The target was the HNH nuclease domain-containing protein, a bacterial protein.

Target sequence: MVRELKEKYNHRCQICGLQLYKGNGEYYSEGHHLRPLGREHFGVDDEDNIIILCPNHHMEFDYGVIAIDPKTKRIIHVDPKNEFHDKNLVNKRNLKNDYLIYHLENVFVTR

Starting nanobody (VHH), with residues counted sequentially along the chain: EVQLVESGGGLVQAGGSLRLSCVASGITIDDRPMAWYRQPPGNERDWVATIYREATRYADSVKGRFTVSRDNAKNTLYLQMNSLEPEDTATYYCWDYTSRIWGQGTLVTVSS

Structure prediction before any mutation:
């Protein structure tokens, strides 16, 4: 699932569009589950639960610095002056509202 | 049209308490992330607290002293500030992440 999405998105970060080159004509990106997998969080390995990110924005999602607004699907950053605040995701995909709400409520706000 | 109106600021001695209010119109606050920010004199706006549904998050400098809450029936966001310090002196703003609207601000002055 995650590997197929990385290739489908050409390894471009959905926040900033960065396509990180790792040599030999290959690129690097990370898949982030908005609702963590496993019994504790009840997340599933579903493409609507996965956002494709560069390492920098993957860490910002983990630290609760950045999130996605479930109503507008626009980027939220804790700093309203951040260049990505209020921008659309690169290569939009239907992220499921339940997963966006989970991340916003349990990571963005609580961390 | 969306408006946020802060109130409740004033002069208070160190160690004292204040409760700020932010009354919203043109939106309902019940299911959107909202925040308090503050701008100390001569400085940039700093994040203070965020609330979404029942979840809250605070800046390290205010944890344990400030509480953000809301009353959906009054469409009002609150910031309860306890154990105030002179460093808390600032104009306080409420912020709606969804509509990207700031209020006018309410001044809090904490004297030593």
């Amino acid at each position: 699932m995650v590997r197929e999405l990385k290739e489908k998105y050409n390894h471009r970060c959905q926040i900033c569009g960065l396509q990180l080159y790792k040599g030999n004509g290959e690129y690097y990106s990370e898949g982030h589950h908005l609702r963590p997998l496993g019994r504790e969080h009840f997340g599933v390995d579903d493409e609507d639960n996965i956002i494709i990110l560069c390492p920098n924005h993957h860490m910002e999602f983990d630290y609760g610095v950045i999130a996605i607004d479930p109503k507008t699907k626009r980027i939220i950053h804790v700093d309203p002056k951040n260049e990505f605040h209020d921008k659309n995701l690169v290569n939009k995909r239907n992220l499921k509202n339940d997963y966006l709400i989970y991340h916003l409520e349990n990571v963005f706000v609580t961390r | 049209e969306v408006q946020l109106v802060e109130s409740g600021g004033g002069l208070v001695q160190a160690g004292g308490s204040l409760r700020l209010s932010c009354v919203a119109s043109g939106i309902t606050i019940d299911d959107r992330p909202m925040a308090w920010y503050r701008q100390p004199p001569g400085n940039e706006r700093d994040w203070v607290a965020t609330i979404y549904r029942e979840a809250t998050r605070y800046a390290d400098s205010v944890k344990g002293r400030f509480t953000v809450s809301r009353d959906n029936a009054k469409n009002t966001l609150y910031l309860q500030m306890n154990s105030l310090e002179p460093e808390d002196t600032a104009t306080y703003y409420c912020w709606d992440y969804t509509s990207r609207i700031w209020g006018q601000g309410t001044l809090v002055t904490v004297s030593s």

None of these designs has had its binding measured; the structures and the verdicts on affinity alike are computed predictions.

The first design carried the swap Arg53Asn in CDR2 of the binder. Predicted binding was weaker than in the starting nanobody, which therefore remained the reference. In the reference, Arg53 lay against the target's Ile101 and Glu105, two residues on one helix. With asparagine, the model could not place the side chain with confidence, so no replacement contacts could be read. A plausible reason is reach: asparagine is shorter than arginine and carries no positive charge to offer the acidic Glu105.

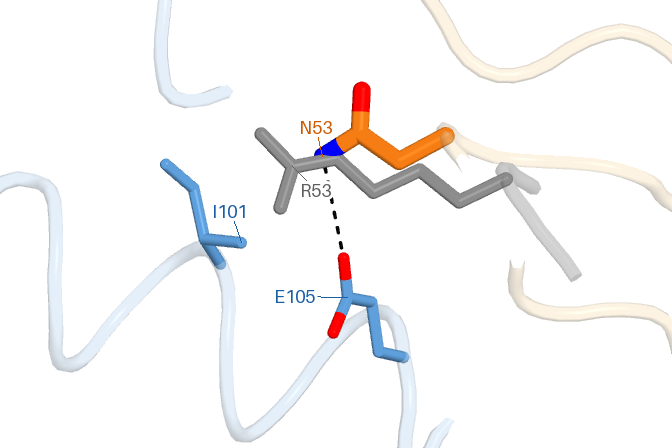
Close-up of Arg53Asn, with the old side chain in gray, the new one in orange, and the target's Ile101 and Glu105 in blue. Throughout, dashed lines are the polar contacts of just the one model drawn; some don't hold up in repeat predictions, and the text doesn't count them.

The next design made the swap Tyr97Glu in CDR3. It was expected to hurt binding, and the reference was kept. Tyr97 had packed against two hydrophobic residues of the target, Ile76 on a strand and Phe108 at the end of a helix. The glutamate had no reliably modelled position. The likely problem is one of polarity, since a charged carboxylate gains little from greasy neighbors and gives up the aromatic ring that had covered them.

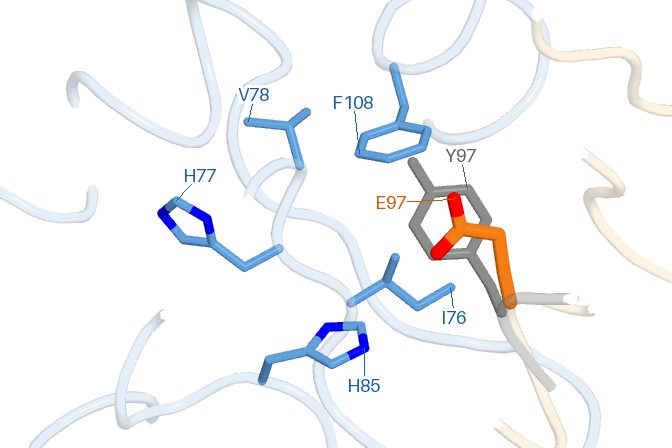
Close-up of Tyr97Glu, with the target's Ile76, His77, Val78, His85 and Phe108.

Glu54Phe, in CDR2, followed. Predicted affinity fell, and Glu54 was retained. This residue had held no steady contact with the target in the reference, and the phenylalanine that replaced it was not confidently placed either. The contacts therefore do not explain the loss. What can be said is that the swap exchanged a charged side chain for a large hydrophobic one at a position with no evident partner on the target.

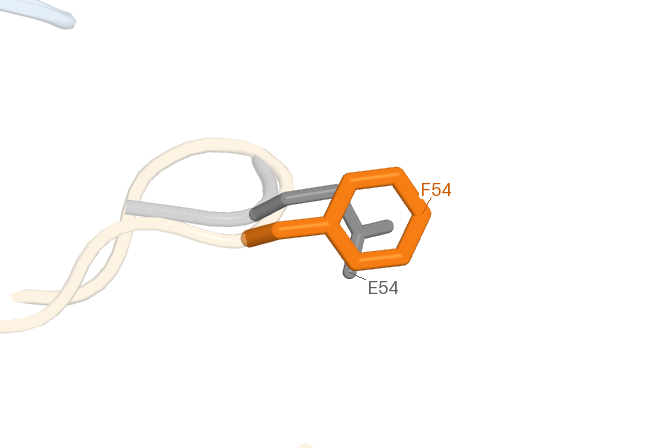
Close-up of Glu54Phe, where no target residue lies close enough to be drawn.

The swap Arg57Tyr, also in CDR2, was predicted to destabilize the complex strongly, so the reference did not change. Arg57 had been among the most connected residues of the binder. Its side chain hydrogen-bonded to the backbone of the target's Gly64 and Phe108, its own backbone paired with that of Val109, and it packed along Val109, Thr110 and Arg111 near the end of the target chain. None of this could be confirmed for the tyrosine, whose pose was uncertain. A bulky, rigid ring may simply fit poorly where a flexible chain had lain.

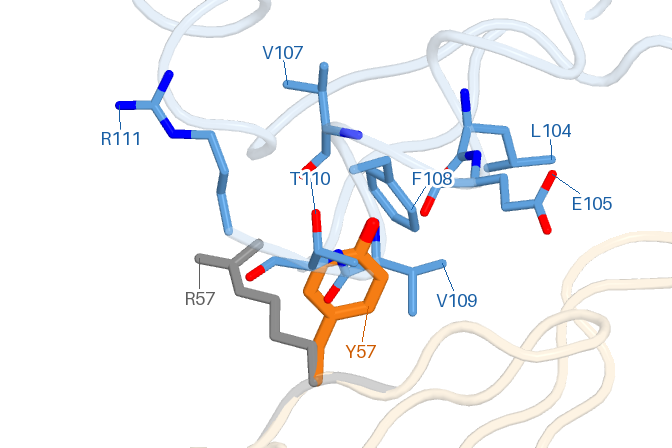
Close-up of Arg57Tyr, the variant laid onto the earlier design's pose, with the target's Leu104, Glu105, Val107, Phe108, Val109, Thr110 and Arg111.

Arg57His tested a smaller ring at the same position. It too was predicted to bind less well than the reference, though the drop was not as large as with tyrosine. The same set of contacts, to Gly64, Phe108 and the stretch from Val109 to Arg111, was at stake, and again the new side chain had no dependable placement. The result is consistent with a ring of any kind being awkward here, the smaller one perhaps less so.

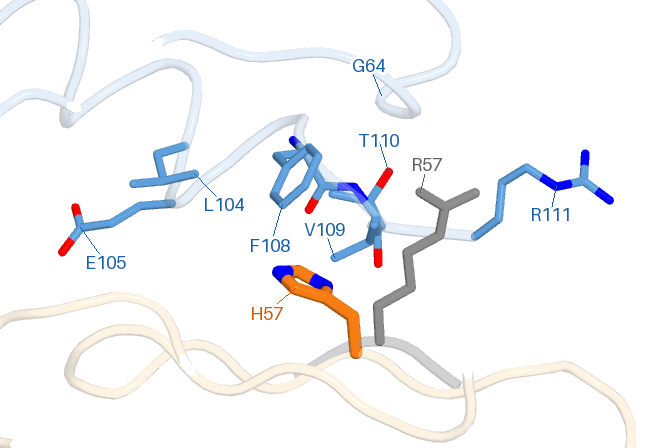
Close-up of Arg57His, with the target's Gly64, Leu104, Glu105, Phe108, Val109, Thr110 and Arg111.

Next to it in CDR2, the swap Thr56Ser left predicted affinity essentially unchanged, and the reference stood. Thr56 had made only marginal contact with the target's Val109 and Thr110; serine kept a faint touch on Val109 alone. The two side chains differ by one methyl group, and with so little contact to begin with, its removal probably had little to disturb.

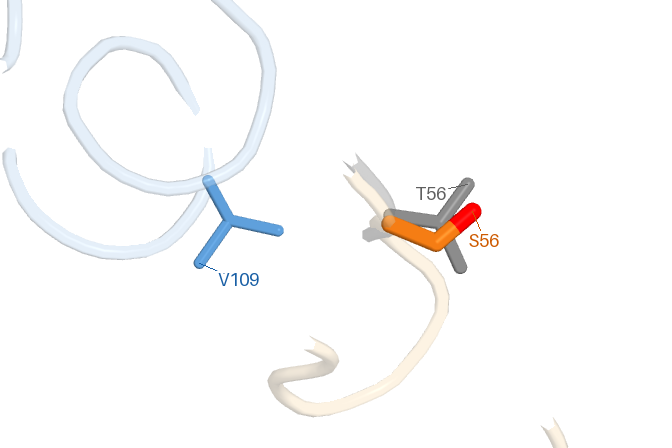
Close-up of Thr56Ser, with the target's Val109.

In CDR3, Thr98Asn was the next swap. The complex was predicted to be less stable, and Thr98 stayed in place. The threonine had formed a hydrogen bond with Asp69, an acidic residue on a strand of the target. Asparagine is also polar and could in principle do the same, but no confident position was found for it. The inference can only be modest: a neutral amide did not evidently make up for the lost hydroxyl beside this aspartate.

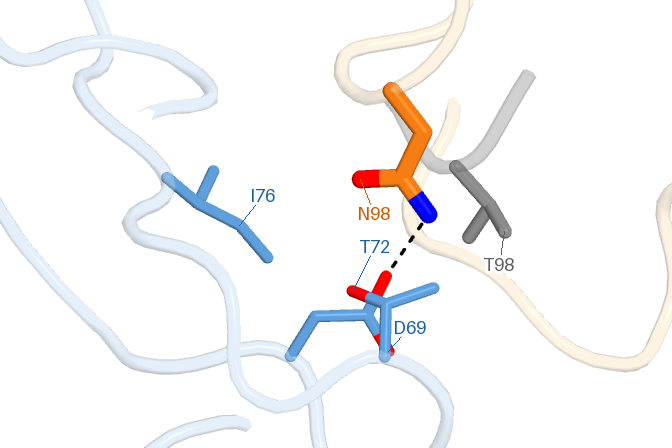
Close-up of Thr98Asn, with the target's Asp69, Thr72 and Ile76.

The design with Tyr52Leu, in CDR2, was expected to bind far more weakly than the reference, and was set aside. Tyr52 had lain across Leu104 and Glu105 on the target's helix, one neighbor hydrophobic and the other acidic. Leucine, though hydrophobic, could not be placed reliably. It lacks both the flat aromatic surface and the hydroxyl of tyrosine, and one or both of these may matter against so mixed a surface.

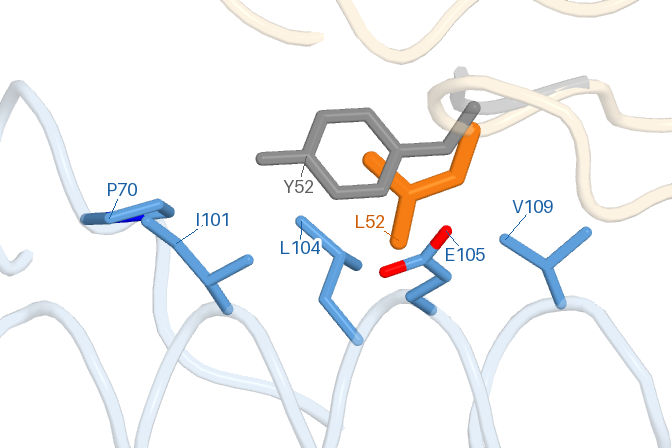
Close-up of Tyr52Leu, the variant laid onto the earlier design's pose, with the target's Pro70, Ile101, Leu104, Glu105 and Val109.

Tyr97Phe returned to the CDR3 position where glutamate had been tried. Predicted affinity was about the same as that of the reference, which was kept. The phenylalanine still packed on the target's Ile76 and Phe108, added Val78, and its backbone formed a hydrogen bond with His85. Phenylalanine differs from tyrosine only by the missing hydroxyl, so the aromatic ring appears to be what mattered at this stage, in keeping with the poorer result for glutamate.

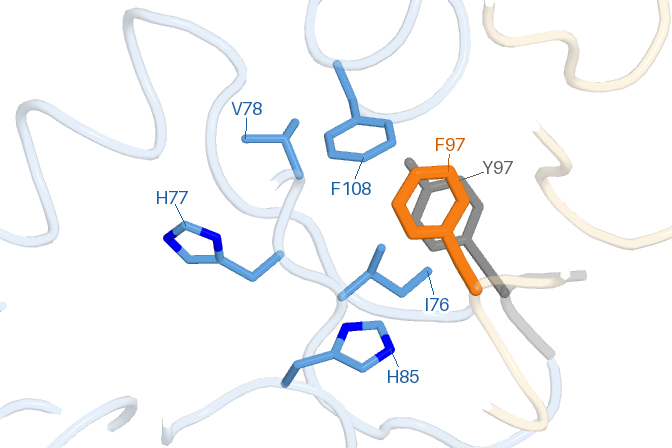
Close-up of Tyr97Phe, with the target's Ile76, His77, Val78, His85 and Phe108.

Thr56Tyr placed a much larger side chain at the CDR2 position where serine had been tested. It made no real difference to predicted binding, and the reference was again retained. The tyrosine touched Val109 and Thr110 as lightly as the threonine had, while the neighboring Tyr52 of the binder gained packing on Val109. Position 56 probably lies at the margin of the interface, where added size finds little to hold.

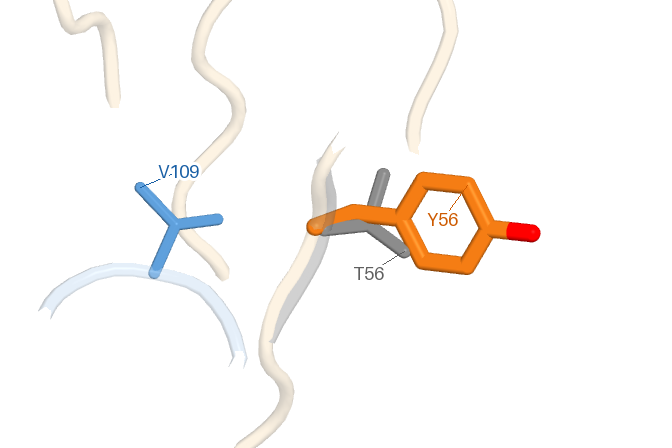
Close-up of Thr56Tyr, with the target's Val109.

The swap Arg57Gly removed the side chain at position 57 altogether. Predicted binding was stronger, and this design became the new reference, so Gly57 was carried forward. On paper much was lost: the hydrogen bonds to Gly64 and Phe108, the backbone pairing with Val109, and most of the packing, leaving a slight touch on Val109. The binder's Pro33 also came away from Leu104. In return, Trp47 packed on the target's Arg111, Thr50 on Val109, and Tyr52 on Ile101. Since the two rings tried here had done badly and the smallest possible residue did well, the likeliest reading is that space was worth more than the arginine's contacts, and that its absence let neighboring residues settle closer.

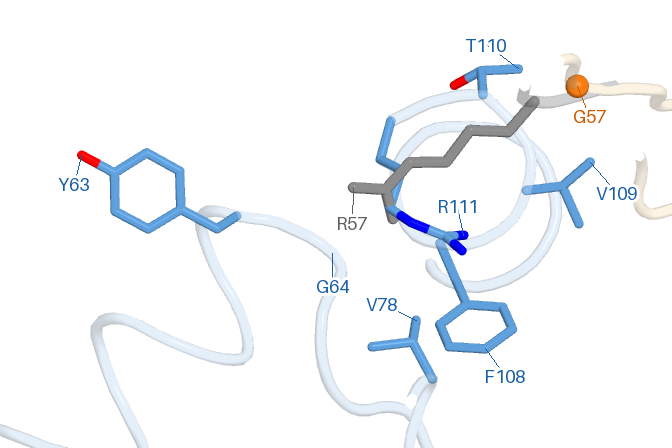
Close-up of Arg57Gly, with the target's Tyr63, Gly64, Val78, Phe108, Val109, Thr110 and Arg111.

On this new background came Tyr52Ala in CDR2. It was predicted to hurt binding badly, and Tyr52 was kept. The tyrosine now packed on Ile101, Leu104 and Glu105, all on the same helix of the target. Alanine had no confident placement, and its single methyl group is too small to cover that surface. Cutting back the side chain, which had been favorable at position 57, was predicted to be very costly here.

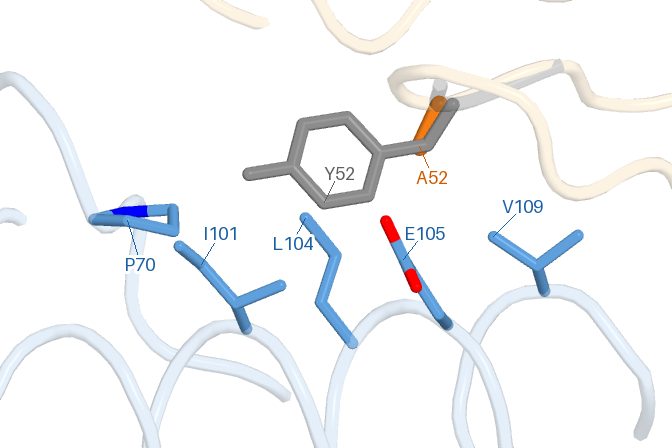
Close-up of Tyr52Ala, with the target's Pro70, Ile101, Leu104, Glu105 and Val109.

Thr98Arg revisited the CDR3 position facing Asp69. Predicted affinity rose, and the design became the reference, now carrying Gly57 and Arg98. The threonine's hydrogen bond to the target's Asp69 gave way to a salt bridge, and the longer side chain also packed on Lys71 and Thr72 in the adjoining loop. Elsewhere, the binder's Arg32 no longer sat close to the like-charged Lys71, while Tyr52 lost its packing on Ile101. The opposite charge offered to Asp69 is the simplest explanation, and it is one that asparagine could not supply.

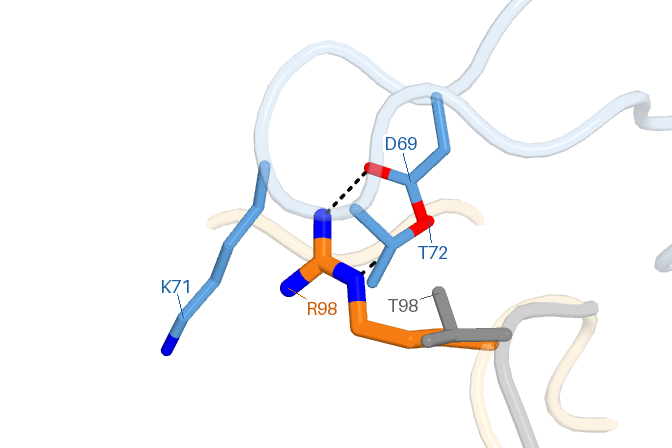
Close-up of Thr98Arg, with the target's Asp69, Lys71 and Thr72.

Arg53Asn was then tried again, this time on the improved background. Here predicted binding stayed level, where the same swap had weakened it in the starting nanobody; the reference kept its arginine. Arg53 had packed on the target's Ile101 and Glu105 and formed a salt bridge with Glu105. Asparagine was now placed with confidence and held a hydrogen bond to Glu105. That surviving polar link may be why the shorter side chain was tolerated, and the contrast shows that the effect of a swap can depend on the residues around it.

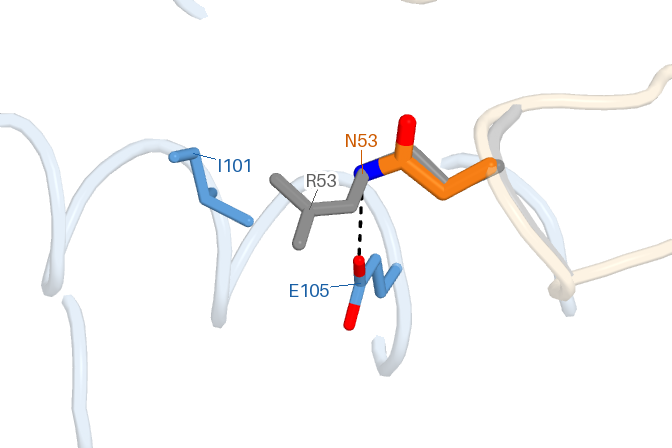
Close-up of Arg53Asn on the later background, with the target's Ile101 and Glu105.

Tyr52His kept an aromatic ring at position 52 but made it smaller and more polar. The complex was predicted to be far less stable, and the swap was not kept. Tyr52 had been packing on the target's Leu104 and Glu105, and no trustworthy position emerged for the histidine. An aromatic ring alone is apparently not enough; the size of tyrosine, or its phenol, seems to be needed as well.

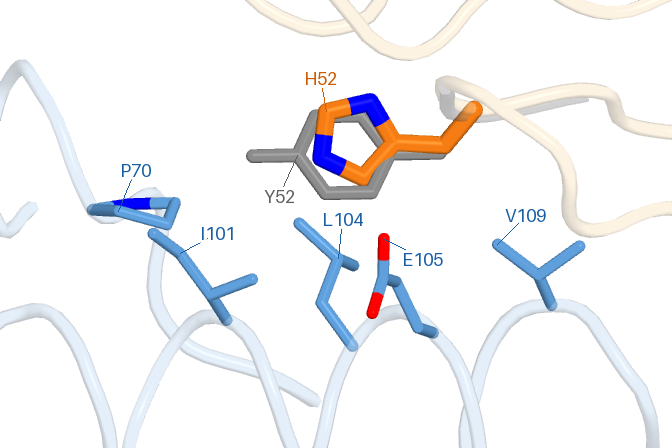
Close-up of Tyr52His, the variant laid onto the earlier design's pose, with the target's Pro70, Ile101, Leu104, Glu105 and Val109.

A branched aliphatic side chain was tested at the same position with Tyr52Ile. Once more the predicted loss of affinity was large, and the reference was unchanged. The contacts at stake were again those to Leu104 and Glu105, and the isoleucine could not be positioned with confidence. Like leucine before it, isoleucine is hydrophobic but has neither ring nor hydroxyl, which suggests that greasiness by itself does not satisfy this part of the helix.

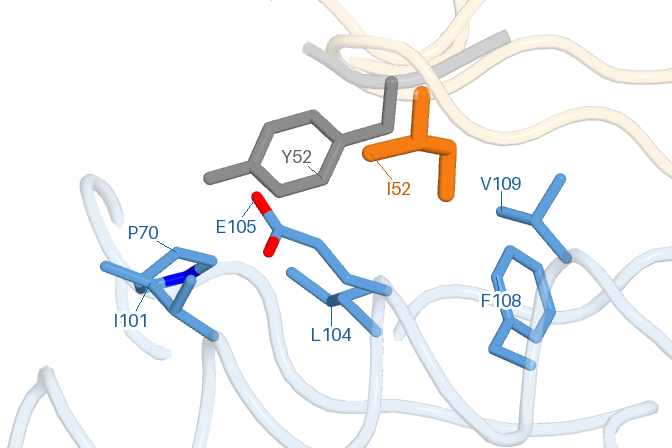
Close-up of Tyr52Ile, with the target's Pro70, Ile101, Leu104, Glu105, Phe108 and Val109.

In CDR1, the swap was Pro33Val. It was predicted to stabilize the complex, and Val33 joined Gly57 and Arg98 in the reference. Pro33 had by then been left with no more than a glancing contact to the target's Ile76. Valine packed instead on Leu104 and Phe108, two hydrophobic residues of the helix. Nearby, the binder's Tyr97 moved its packing from Phe108 to Val78 and its side chain gained a hydrogen bond to the backbone of Val78. A hydrophobic side chain meeting hydrophobic partners probably accounts for much of the gain, though the change at Tyr97 may have contributed.

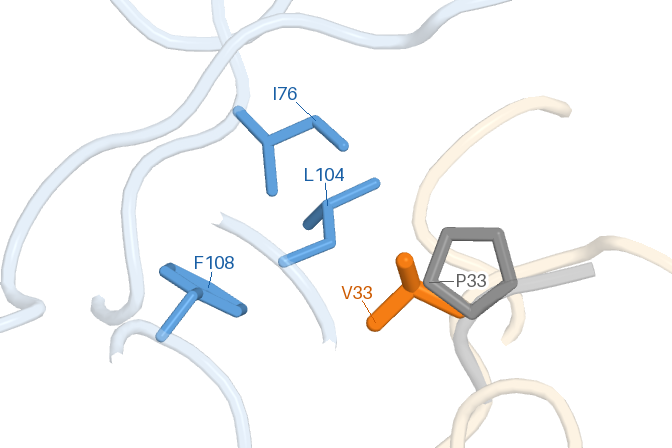
Close-up of Pro33Val, with the target's Ile76, Leu104 and Phe108.

Ala55Asp, in CDR2, was the next swap. Predicted binding was much weaker, and Ala55 was retained. The small alanine had packed closely on the target's Glu105 and Val109. No confident pose was obtained for the aspartate, but its chemistry suggests a reason: it would bring a negative charge toward Glu105, which is also negative, and offer nothing favorable to the hydrophobic Val109.

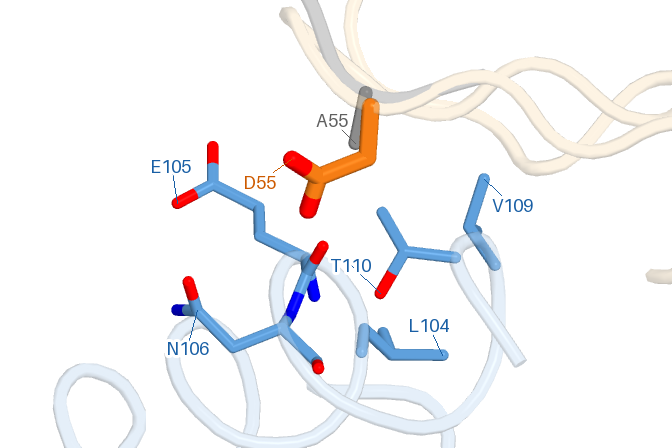
Close-up of Ala55Asp, the variant laid onto the earlier design's pose, with the target's Leu104, Glu105, Asn106, Val109 and Thr110.

The best design overall was thus the one combining Arg57Gly, Thr98Arg and Pro33Val, and its predicted affinity was far higher than that of the starting nanobody. Its modelled interface deserves only moderate confidence.

Final sequence: EVQLVESGGGLVQAGGSLRLSCVASGITIDDRVMAWYRQPPGNERDWVATIYREATGYADSVKGRFTVSRDNAKNTLYLQMNSLEPEDTATYYCWDYRSRIWGQGTLVTVSS

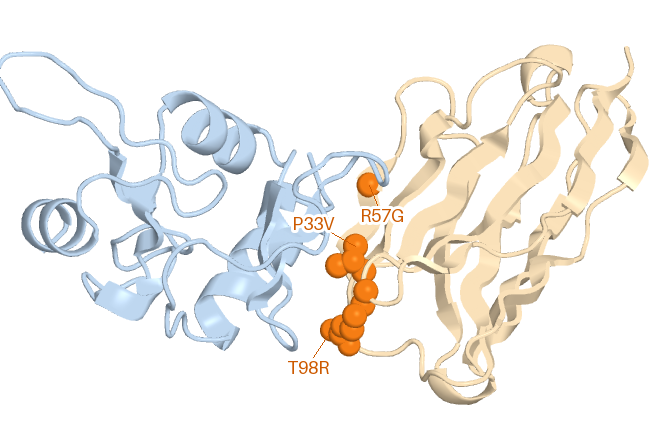
The whole final complex, with the target in pale blue, the binder in pale orange, and the side chains that differ from the start as orange spheres.

Taken together, the predictions favored a binder that met the target's helix, around Ile101, Leu104, Glu105 and Phe108, with a few well-matched side chains. The clearest requirement was tyrosine at position 52: leucine, isoleucine, alanine and histidine were all predicted to be far worse, so neither hydrophobicity nor an aromatic ring sufficed alone. Beside it, position 55 favored a small, uncharged residue, and an acid facing Glu105 was best avoided. At position 33, valine was preferred to proline, apparently for its packing on Leu104 and Phe108.

Around the strand residues Asp69 and Ile76, the preferences differed by position. Position 98 favored a positively charged side chain that could pair with Asp69, although Arg98 also lay near the like-charged Lys71; the neutral asparagine was predicted to do worse than threonine. Position 97 called for an aromatic ring, with phenylalanine equal to tyrosine in the starting background, and did not favor a negative charge.

Near the end of the target chain, glycine at position 57 was favored over arginine, and tyrosine and histidine were not, which argues for leaving room there. Position 56 was permissive, while a large hydrophobic residue at position 54 was unfavorable for reasons the contacts do not reveal. At position 53, arginine was the safer choice, since asparagine was costly in one background and neutral in another.

Other contacts in the final model were never tested by a swap: the salt bridges from the binder's Glu44 to Lys81 and from Arg100 to Asp86, and the packing of Tyr37, Trp95 and Trp102 on Pro80. They looked worth preserving, but their importance rests on the modelled structure alone.